# Reshaping a minibinder for an Asgard DUF35 protein

The target is a DUF35 domain-containing protein from the Asgard group, and the sequence used here may be just one domain of it. The site combines largely hydrophobic strands with neighbouring proline-rich loops.

Target: MSGDFMKESASRCSECDRTVYPPRAFCPYCGPAIDAVYEVELGSEGVILSYTVSQMPPDGFEPPLVLSLVETSSGASILCHGEESVIDSLEIGLSVRIHKGEDGLFHFTLK

Starting minibinder, 73 residues: SEAEVARLAERVKLADSIEDIHREAAKYSVDILEKAWKRLFDDKEDPQAKLLAALVYEVKMKKIAAGGSSSGG

The two are predicted to dock like this:
Amino acid sequence: MSGDFMKESASRCSECDRTVYPPRAFCPYCGPAIDAVYEVELGSEGVILSYTVSQMPPDGFEPPLVLSLVETSSGASILCHGEESVIDSLEIGLSVRIHKGEDGLFHFTLK
Amino acid sequence: SEAEVARLAERVKLADSIEDIHREAAKYSVDILEKAWKRLFDDKEDPQAKLLAALVYEVKMKKIAAGGSSSGG
């Protein structure tokens, strides 16, 4: 088997070529009147577009909450959280792996 | 208003960067931010929105810490 154990889908618009997660019935940029959306694989790898480390997260998360906005190979942007151990390695453009945890949230790890 | 809450919650889901989320959220009052992060946190259709909720929550907390009191408008 290939190493692709994450089977998440995104939707892509043939009018504007943008990809969004979670998949949607219509393109949020072009509007519901156009039937231009089709399903694509979200992807299990991506690059960090931006990141932050939150010291004051709401109840349900423990500080530091490490978050990265990751552009996947499909072009979708998703927020992922990471372990505290990756903080010193974070930089825009860093290649990462993505998986969905049992909590239903995306996590990123260093390659 | 509920329309503003819904607009912010949807806008942050489509943001291109965390800085964009922070900048957009900072335009709204503490009351709107409070409602928006809770809406995102409780979104049963998108459990992933909890991470967006944490970002909006942080903006709310920063606004409270910076302002202390609002002069209105």
């Amino acid at each position: 088997m290939s190493g692709d154990f994450m089977k998440e889908s995104a939707s892509r618009c043939s009018e504007c070529d943008r990809t969004v997660y979670p998949p949607r019935a219509f393109c949020p940029y072009c509007g519901p009147a156009i039937d231009a959306v089709y399903e694509v694989e979200l992807g299990s790898e991506g690059v960090i577009l931006s990141y932050t480390v939150s010291q004051m997260p709401p109840d349900g998360f423990e500080p530091p909450l490490v978050l990265s906005l990751v552009e996947t190979s499909s072009g979708a942007s998703i927020l992922c959280h990471g372990e505290e151990s990756v903080i010193d390695s974070l930089e825009i453009g860093l290649s990462v792996r993505i998986h969905k945890g049992e909590d239903g949230l995306f996590h990123f790890t260093l390659k | 208003s509920e329309a503003e809450v819904a607009r912010l919650a949807e806008r942050v889901k489509l943001a291109d960067s965390i800085e964009d989320i922070h900048r957009e959220a900072a335009k709204y009052s503490v009351d709107i931010l409070e409602k928006a992060w809770k809406r995102l946190f409780d979104d049963k259709e998108d459990p992933q929105a909890k991470l967006l909720a944490a970002l909006v929550y942080e903006v709310k907390m920063k606004k409270i810490a910076a302002g202390g009191s609002s002069s209105g408008g």

All structures and binding effects here come from computation and may not hold up in an experiment.

At the start, helix 4 of the binder lays L51, L52 and L55 over the target patch around L67 and L79, while binder A54 and Y57 meet the target loop around P58. Binder I18 sits on the target's S50–T52 strand, binder Q48 hydrogen-bonds to the target backbone, and binder E10 forms a salt bridge with target R24. Each step mutates the incumbent, meaning the best design so far, and is compared with it.

## Step 1: Q48L+L55F

Q48L+L55F is predicted to impair binding severely. Leucine at binder position 48 touches target Y21, I78 and F106, but its side chain cannot make glutamine's hydrogen bonds to the backbone of target L79 and F106. Binder F55, meanwhile, trades target L79 for T52. Either change could be responsible.

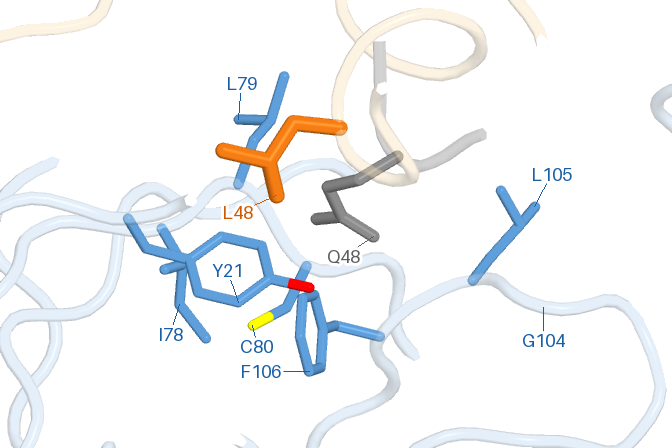
Q48L near target Y21, I78, L79 and F106, with the old side chain gray, the new one orange and target residues blue. Throughout, dashed lines are the polar contacts of just the one model drawn; some don't hold up in repeat predictions, and the text doesn't count them.

## Step 2: D46F+M61E

With D46F+M61E, computed binding stays about level, so neither mutation is kept. The phenylalanine in the binder's loop adds target Y21 to the existing P22 contact, and binder residue 61 only grazes target M56 in either form. Extra hydrophobic contact does not automatically pay.

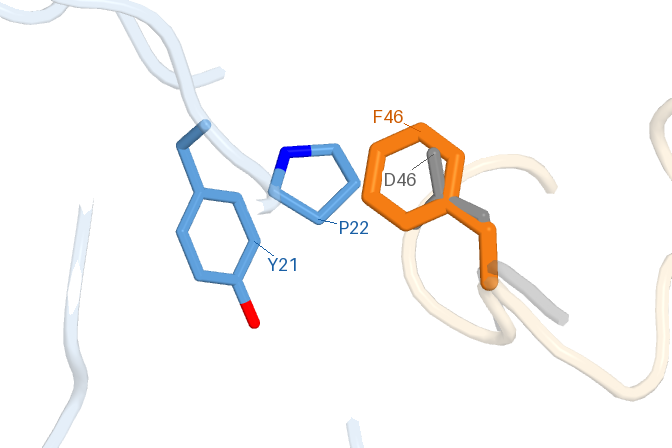
D46F beside target Y21 and P22.

## Step 3: L14A+A15Y+A54K

L14A+A15Y+A54K ranks far lower. In the incumbent, binder L14 rests on target P28 and Y29, A15 skims target L69, and A54 fits against target P58 and F61. The mutant cannot be placed reliably, so its contacts are unknown. Lost packing at 14 and crowding at 15 or 54 are all plausible causes.

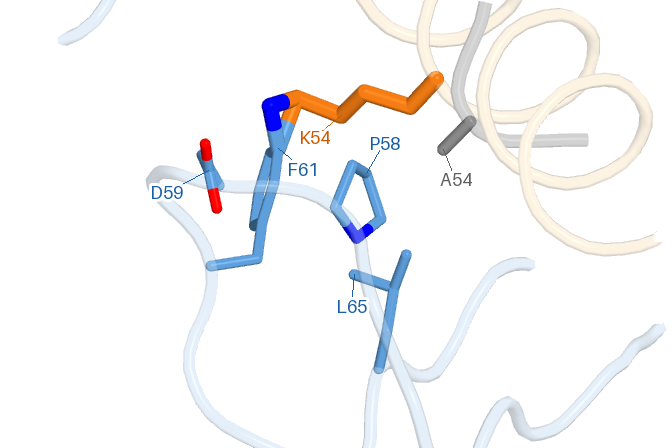
A54K with target P58, D59, F61 and L65.

## Step 4: D42H

D42H makes essentially no difference to predicted binding. Neither side chain at this helix 3 position holds a lasting contact with the target. Binder L14 slips off target Y29 with no evident cost, and the starting design remains the incumbent.

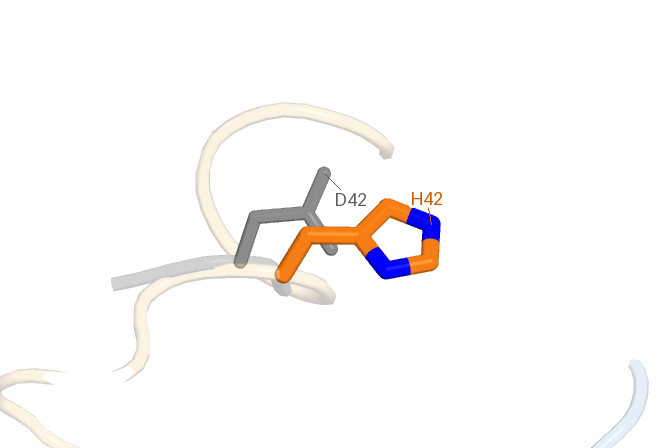
D42H, with no target residue close enough to draw.

## Step 5: D16K

D16K is predicted to improve binding and is carried forward. The local contacts do not explain why: the loop aspartate only brushes target L49 and L69, and the lysine lands near target R18, a like charge.

Elsewhere, binder P47 gains contact with target Y21, K100 and L105, while binder Q48 lets go of target F106 and binder L14 leaves target Y29. The benefit may come from this reseating of the P47 loop.

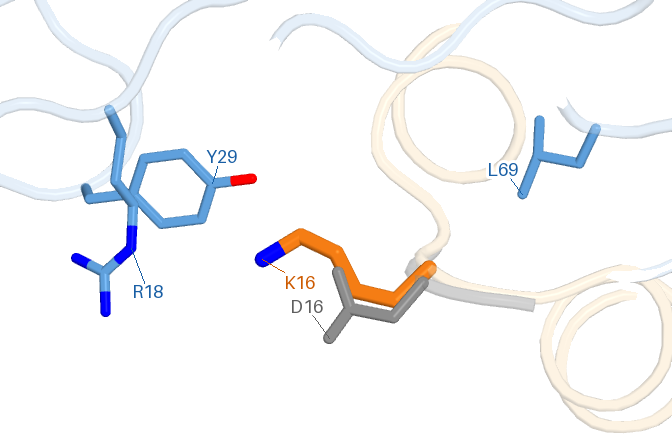
D16K with target R18, Y29 and L69.

## Step 6: K50L+Y57V

K50L+Y57V brings a large predicted loss. Binder residue 50 touches target F61 and L105 as either lysine or leucine. Binder Y57, however, spans target M56, P57 and P58, whereas valine reaches only P58. Aromatic rings stack well on prolines, so losing the ring is the likelier cause, although it is not tested alone. Binder P47 also loses some packing and its backbone hydrogen bond with target F106.

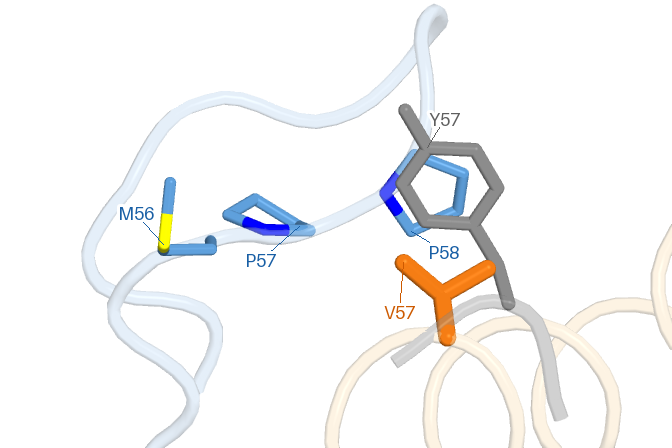
Y57V beside target M56, P57 and P58.

## Step 7: V30I

Computed binding goes down with V30I. Neither residue at this helix 3 position has a stable target contact, yet binder P47 loses target L105 and its bond to F106, and binder K50 leaves target F61. The extra methyl group may alter how the binder's helices fit together, shifting the interface indirectly.

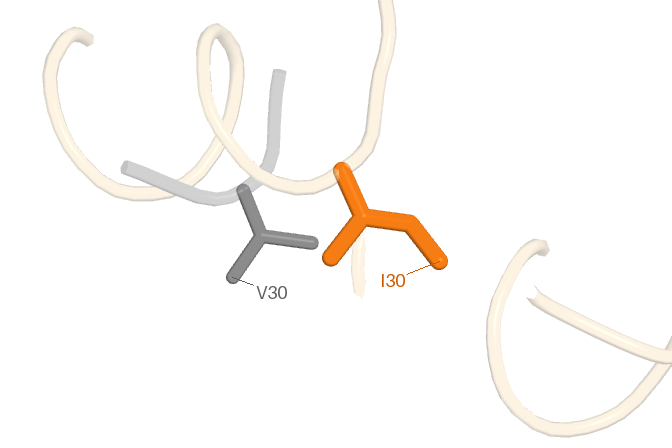
V30I, with no target residue within drawing range.

## Step 8: P47V

P47V ranks lower than the incumbent. The binder's proline nestles among target Y21, K100, L105 and F106 and makes a backbone-to-backbone hydrogen bond with F106. Valine touches only target G104 and L105, and the bond is gone. Proline's ring restricts the backbone, which probably holds this loop in a shape suited to the target strand.

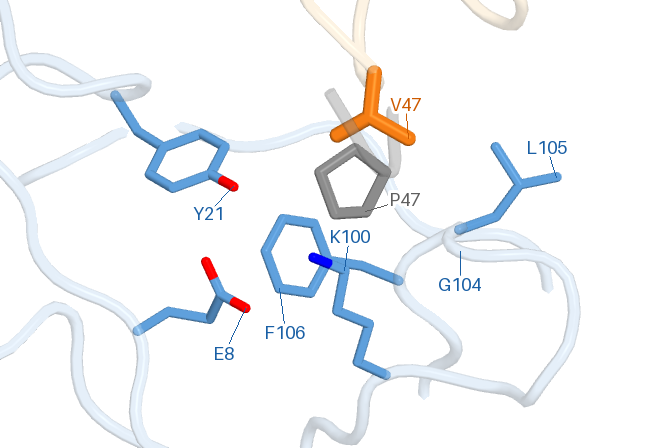
P47V among target Y21, K100, G104, L105 and F106.

## Step 9: L51M

L51M is predicted to impair binding. Methionine keeps leucine's contacts with target F61, L67, L79 and C80, and exchanges H81 for L105. Nearby, binder P47 loses target K100, L105 and the F106 backbone bond. Both side chains are hydrophobic, so shape seems to matter here: the longer, unbranched one may unsettle the adjacent loop.

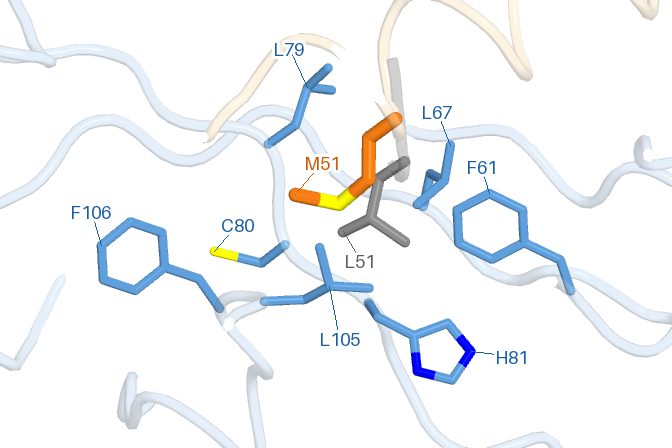
L51M among target F61, L67, L79, H81 and L105.

## Step 10: E10D+I18M

Computed binding goes down sharply with E10D+I18M. The shorter binder D10 still pairs with target R24. Binder M18 retains the backbone bond to target S50 and even extends to L67, S68 and L69. Binder P47, though, comes away from target Y21, K100 and L105. The mutated residues' own contacts do not explain the result, and either mutation might pull the binder into a poorer position.

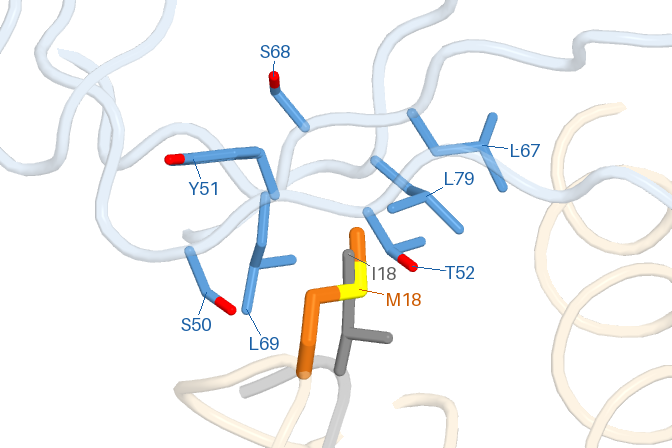
I18M with target S50, Y51, T52, L67 and L69.

## Step 11: K13Q+E45L

K13Q+E45L ranks much lower. Binder K13 has only glancing contact with target Y21 and R24, glutamine just skims R24, and binder residue 45 never settles against the target. Again binder P47 loses target Y21, K100 and L105. Removing these charges may disturb the binder's own structure, but the direct contacts offer little explanation.

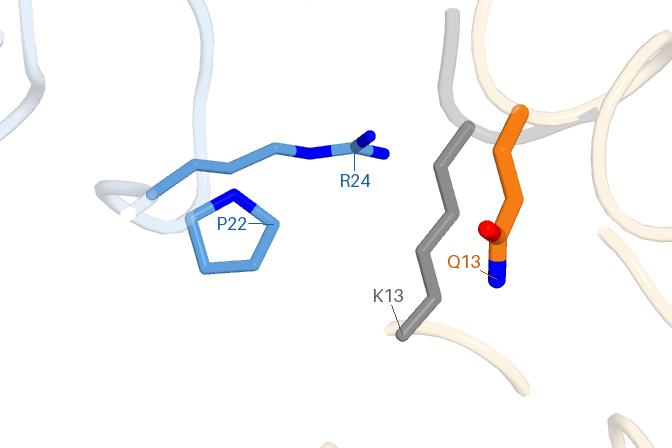
K13Q near target P22 and R24.

## Step 12: H22K+D42N+K60Q

H22K+D42N+K60Q gives a predicted gain, and all three join D16K in the incumbent. Binder H22 has no persistent target contact, while the longer lysine just reaches target T52. Binder positions 42 and 60 stay off the interface. So light a touch hardly explains the gain, and no single mutation can take the credit.

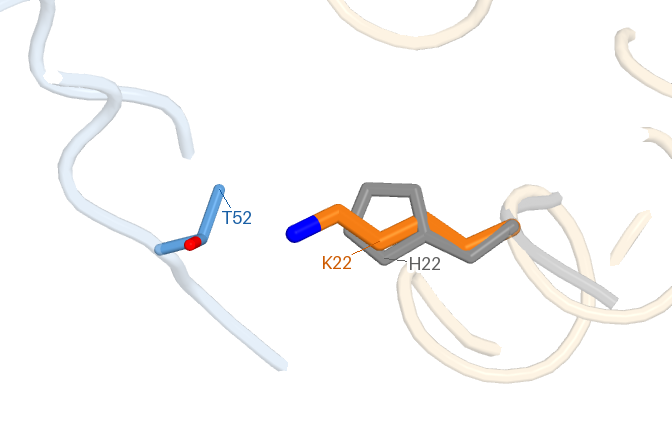
H22K near target T52.

## Step 13: I18V+Q48N+M61F

I18V+Q48N+M61F is predicted to impair binding greatly. The smaller binder V18 keeps its backbone bond to target S50 but no longer reaches L79. Binder N48 still bonds to the backbone of target L79, and binder F61 lies on target M56 as the methionine does. Binder P47 loses target L105 and the F106 bond. The shortened side chains at 18 and 48 are reasonable suspects, though neither is isolated.

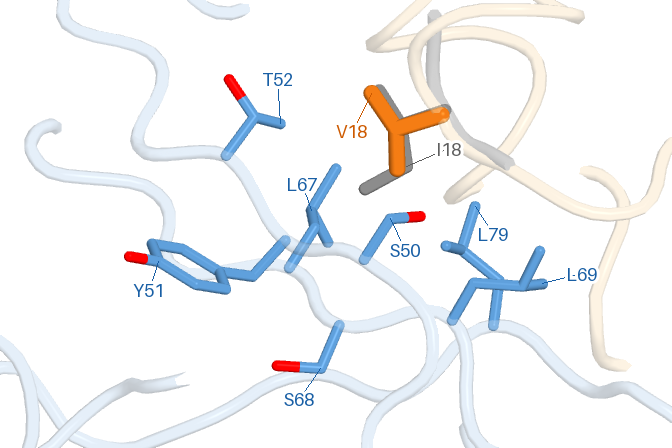
I18V with target S50, Y51, T52 and L79.

## Step 14: K13R+Q48Y

A large predicted loss follows K13R+Q48Y. Binder residue 13 stays at the fringe of target Y21, P22 and R24. Binder Y48 keeps a hydrogen bond to the backbone of target L79 and adds contact with Y21 and F106, while binder P47 loses target Y21, K100 and L105. The bulky ring may be displacing its neighbour, although the arginine could also contribute.

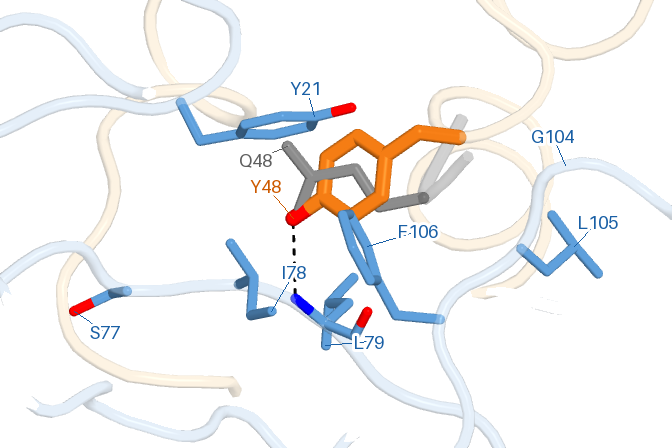
Q48Y among target Y21, I78, L79 and F106.

## Step 15: E10D+Q48N

E10D+Q48N ranks far below the incumbent. Each side chain becomes a methylene shorter yet keeps its partners: target R24 for binder D10, and target I78 and L79 for binder N48. Elsewhere, binder L14 loses target V20, and binder P47 loses target L105 and the F106 bond. Making the same bonds with less reach may force the rest of the binder to shift.

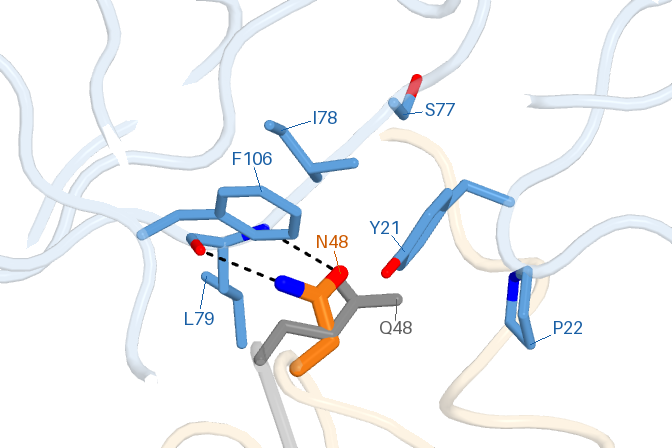
Q48N with target Y21, I78, L79 and F106.

## Step 16: V30I

On the current incumbent, V30I sends computed binding steeply down. As in step 7, neither valine nor isoleucine engages the target. Binder L51 gains target L105 and binder L14 loses target V20, modest changes that do not account for so large a drop. The repeated loss suggests that the binder's fold accommodates isoleucine poorly here.

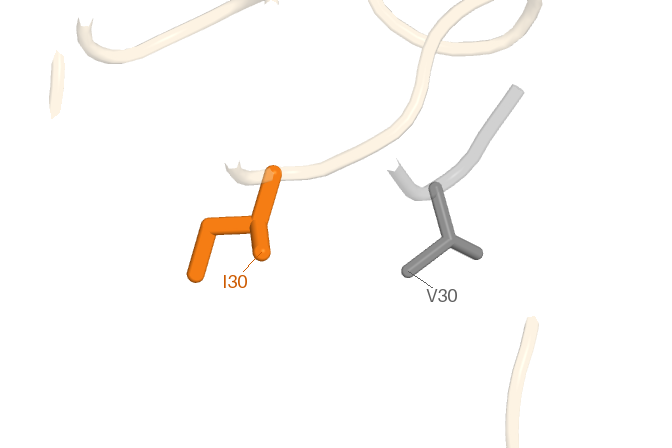
V30I, with the old binder laid onto the new pose and no target residue near enough to draw.

## Step 17: D20E+I32V

Computed binding goes up with D20E+I32V, and both mutations are kept. Neither position, in binder helices 2 and 3 respectively, contacts the target consistently before or after, so the contacts give no explanation. Glutamate generally favors helices more than aspartate does, which might help, but the two effects cannot be separated.

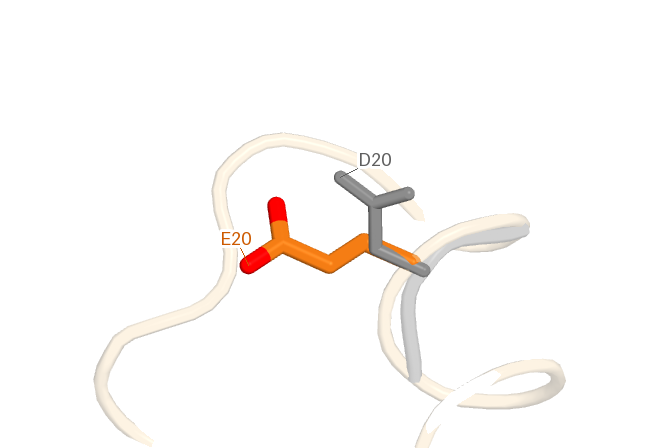
D20E, with no target residue close enough to show.

## Step 18: L51I

L51I produces a large predicted loss. Isoleucine keeps target L67, L79, C80 and H81 but loses target F61, and binder E58 loses its hydrogen bond to target S54. Moving the branch closer to the backbone probably spoils the fit between the target's strands and its F61 loop. Together with L51M, this points to a preference for leucine's particular shape.

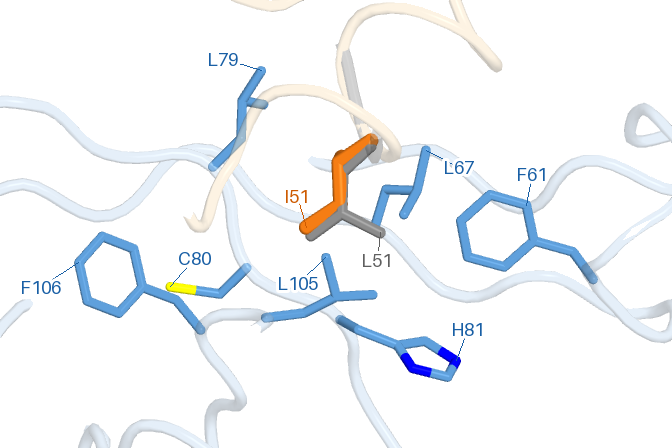
L51I among target F61, L67, L79, C80 and H81.

## The final design

The best design is the incumbent from step 17, which carries D16K+D20E+H22K+I32V+D42N+K60Q. It ranks far higher than the start, and its interface is predicted with confidence. In this model binder K16 hydrogen-bonds to target S77, while the other mutations lie outside the main contacts.

Final sequence: SEAEVARLAERVKLAKSIEEIKREAAKYSVDVLEKAWKRLFNDKEDPQAKLLAALVYEVQMKKIAAGGSSSGG

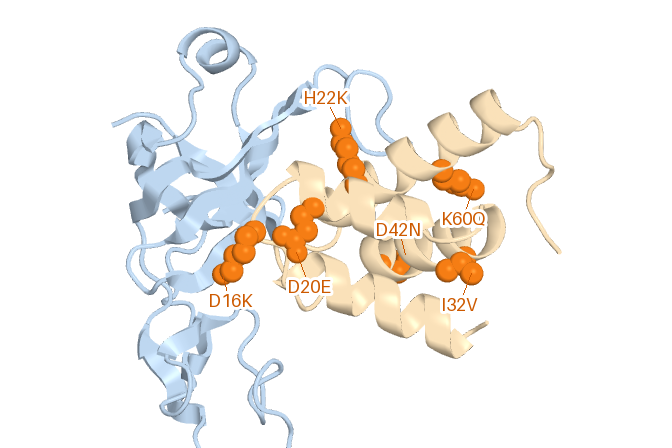
The whole final complex, with the target pale blue, the binder pale orange and side chains that differ from the start as orange spheres.

## What this target wants from a binder

The predictions favor a closely fitted hydrophobic centre. Binder L51, L52 and L55 cover the target patch around L67 and L79, with leucine preferred at 51 over both methionine and isoleucine. Beside them, proline is favored over valine at binder position 47, where it bonds backbone to backbone with target F106. Many lower-ranking designs loosen this proline's contacts even when mutated far away.

Around that centre, the best model has binder Q48 bonding to the backbone of target L79, and binder I18 bridging the target's S50 strand and L79. The binder's small A54 and aromatic W37, F41 and Y57 meet target P58, its L14 rests on target V20 and P28, and its E10 pairs with target R24. These preferences are less certain, since those positions are mutated only in combination or not at all.

The predictions argue against shortening the polar side chains at binder positions 10 and 48, putting leucine or tyrosine at 48, trimming Y57 and resizing I18, all with the same caveat, and more directly against V30I. They favor keeping the central side chains and exploring the periphery, where every predicted gain arises, while checking that each outlying change leaves the centre seated.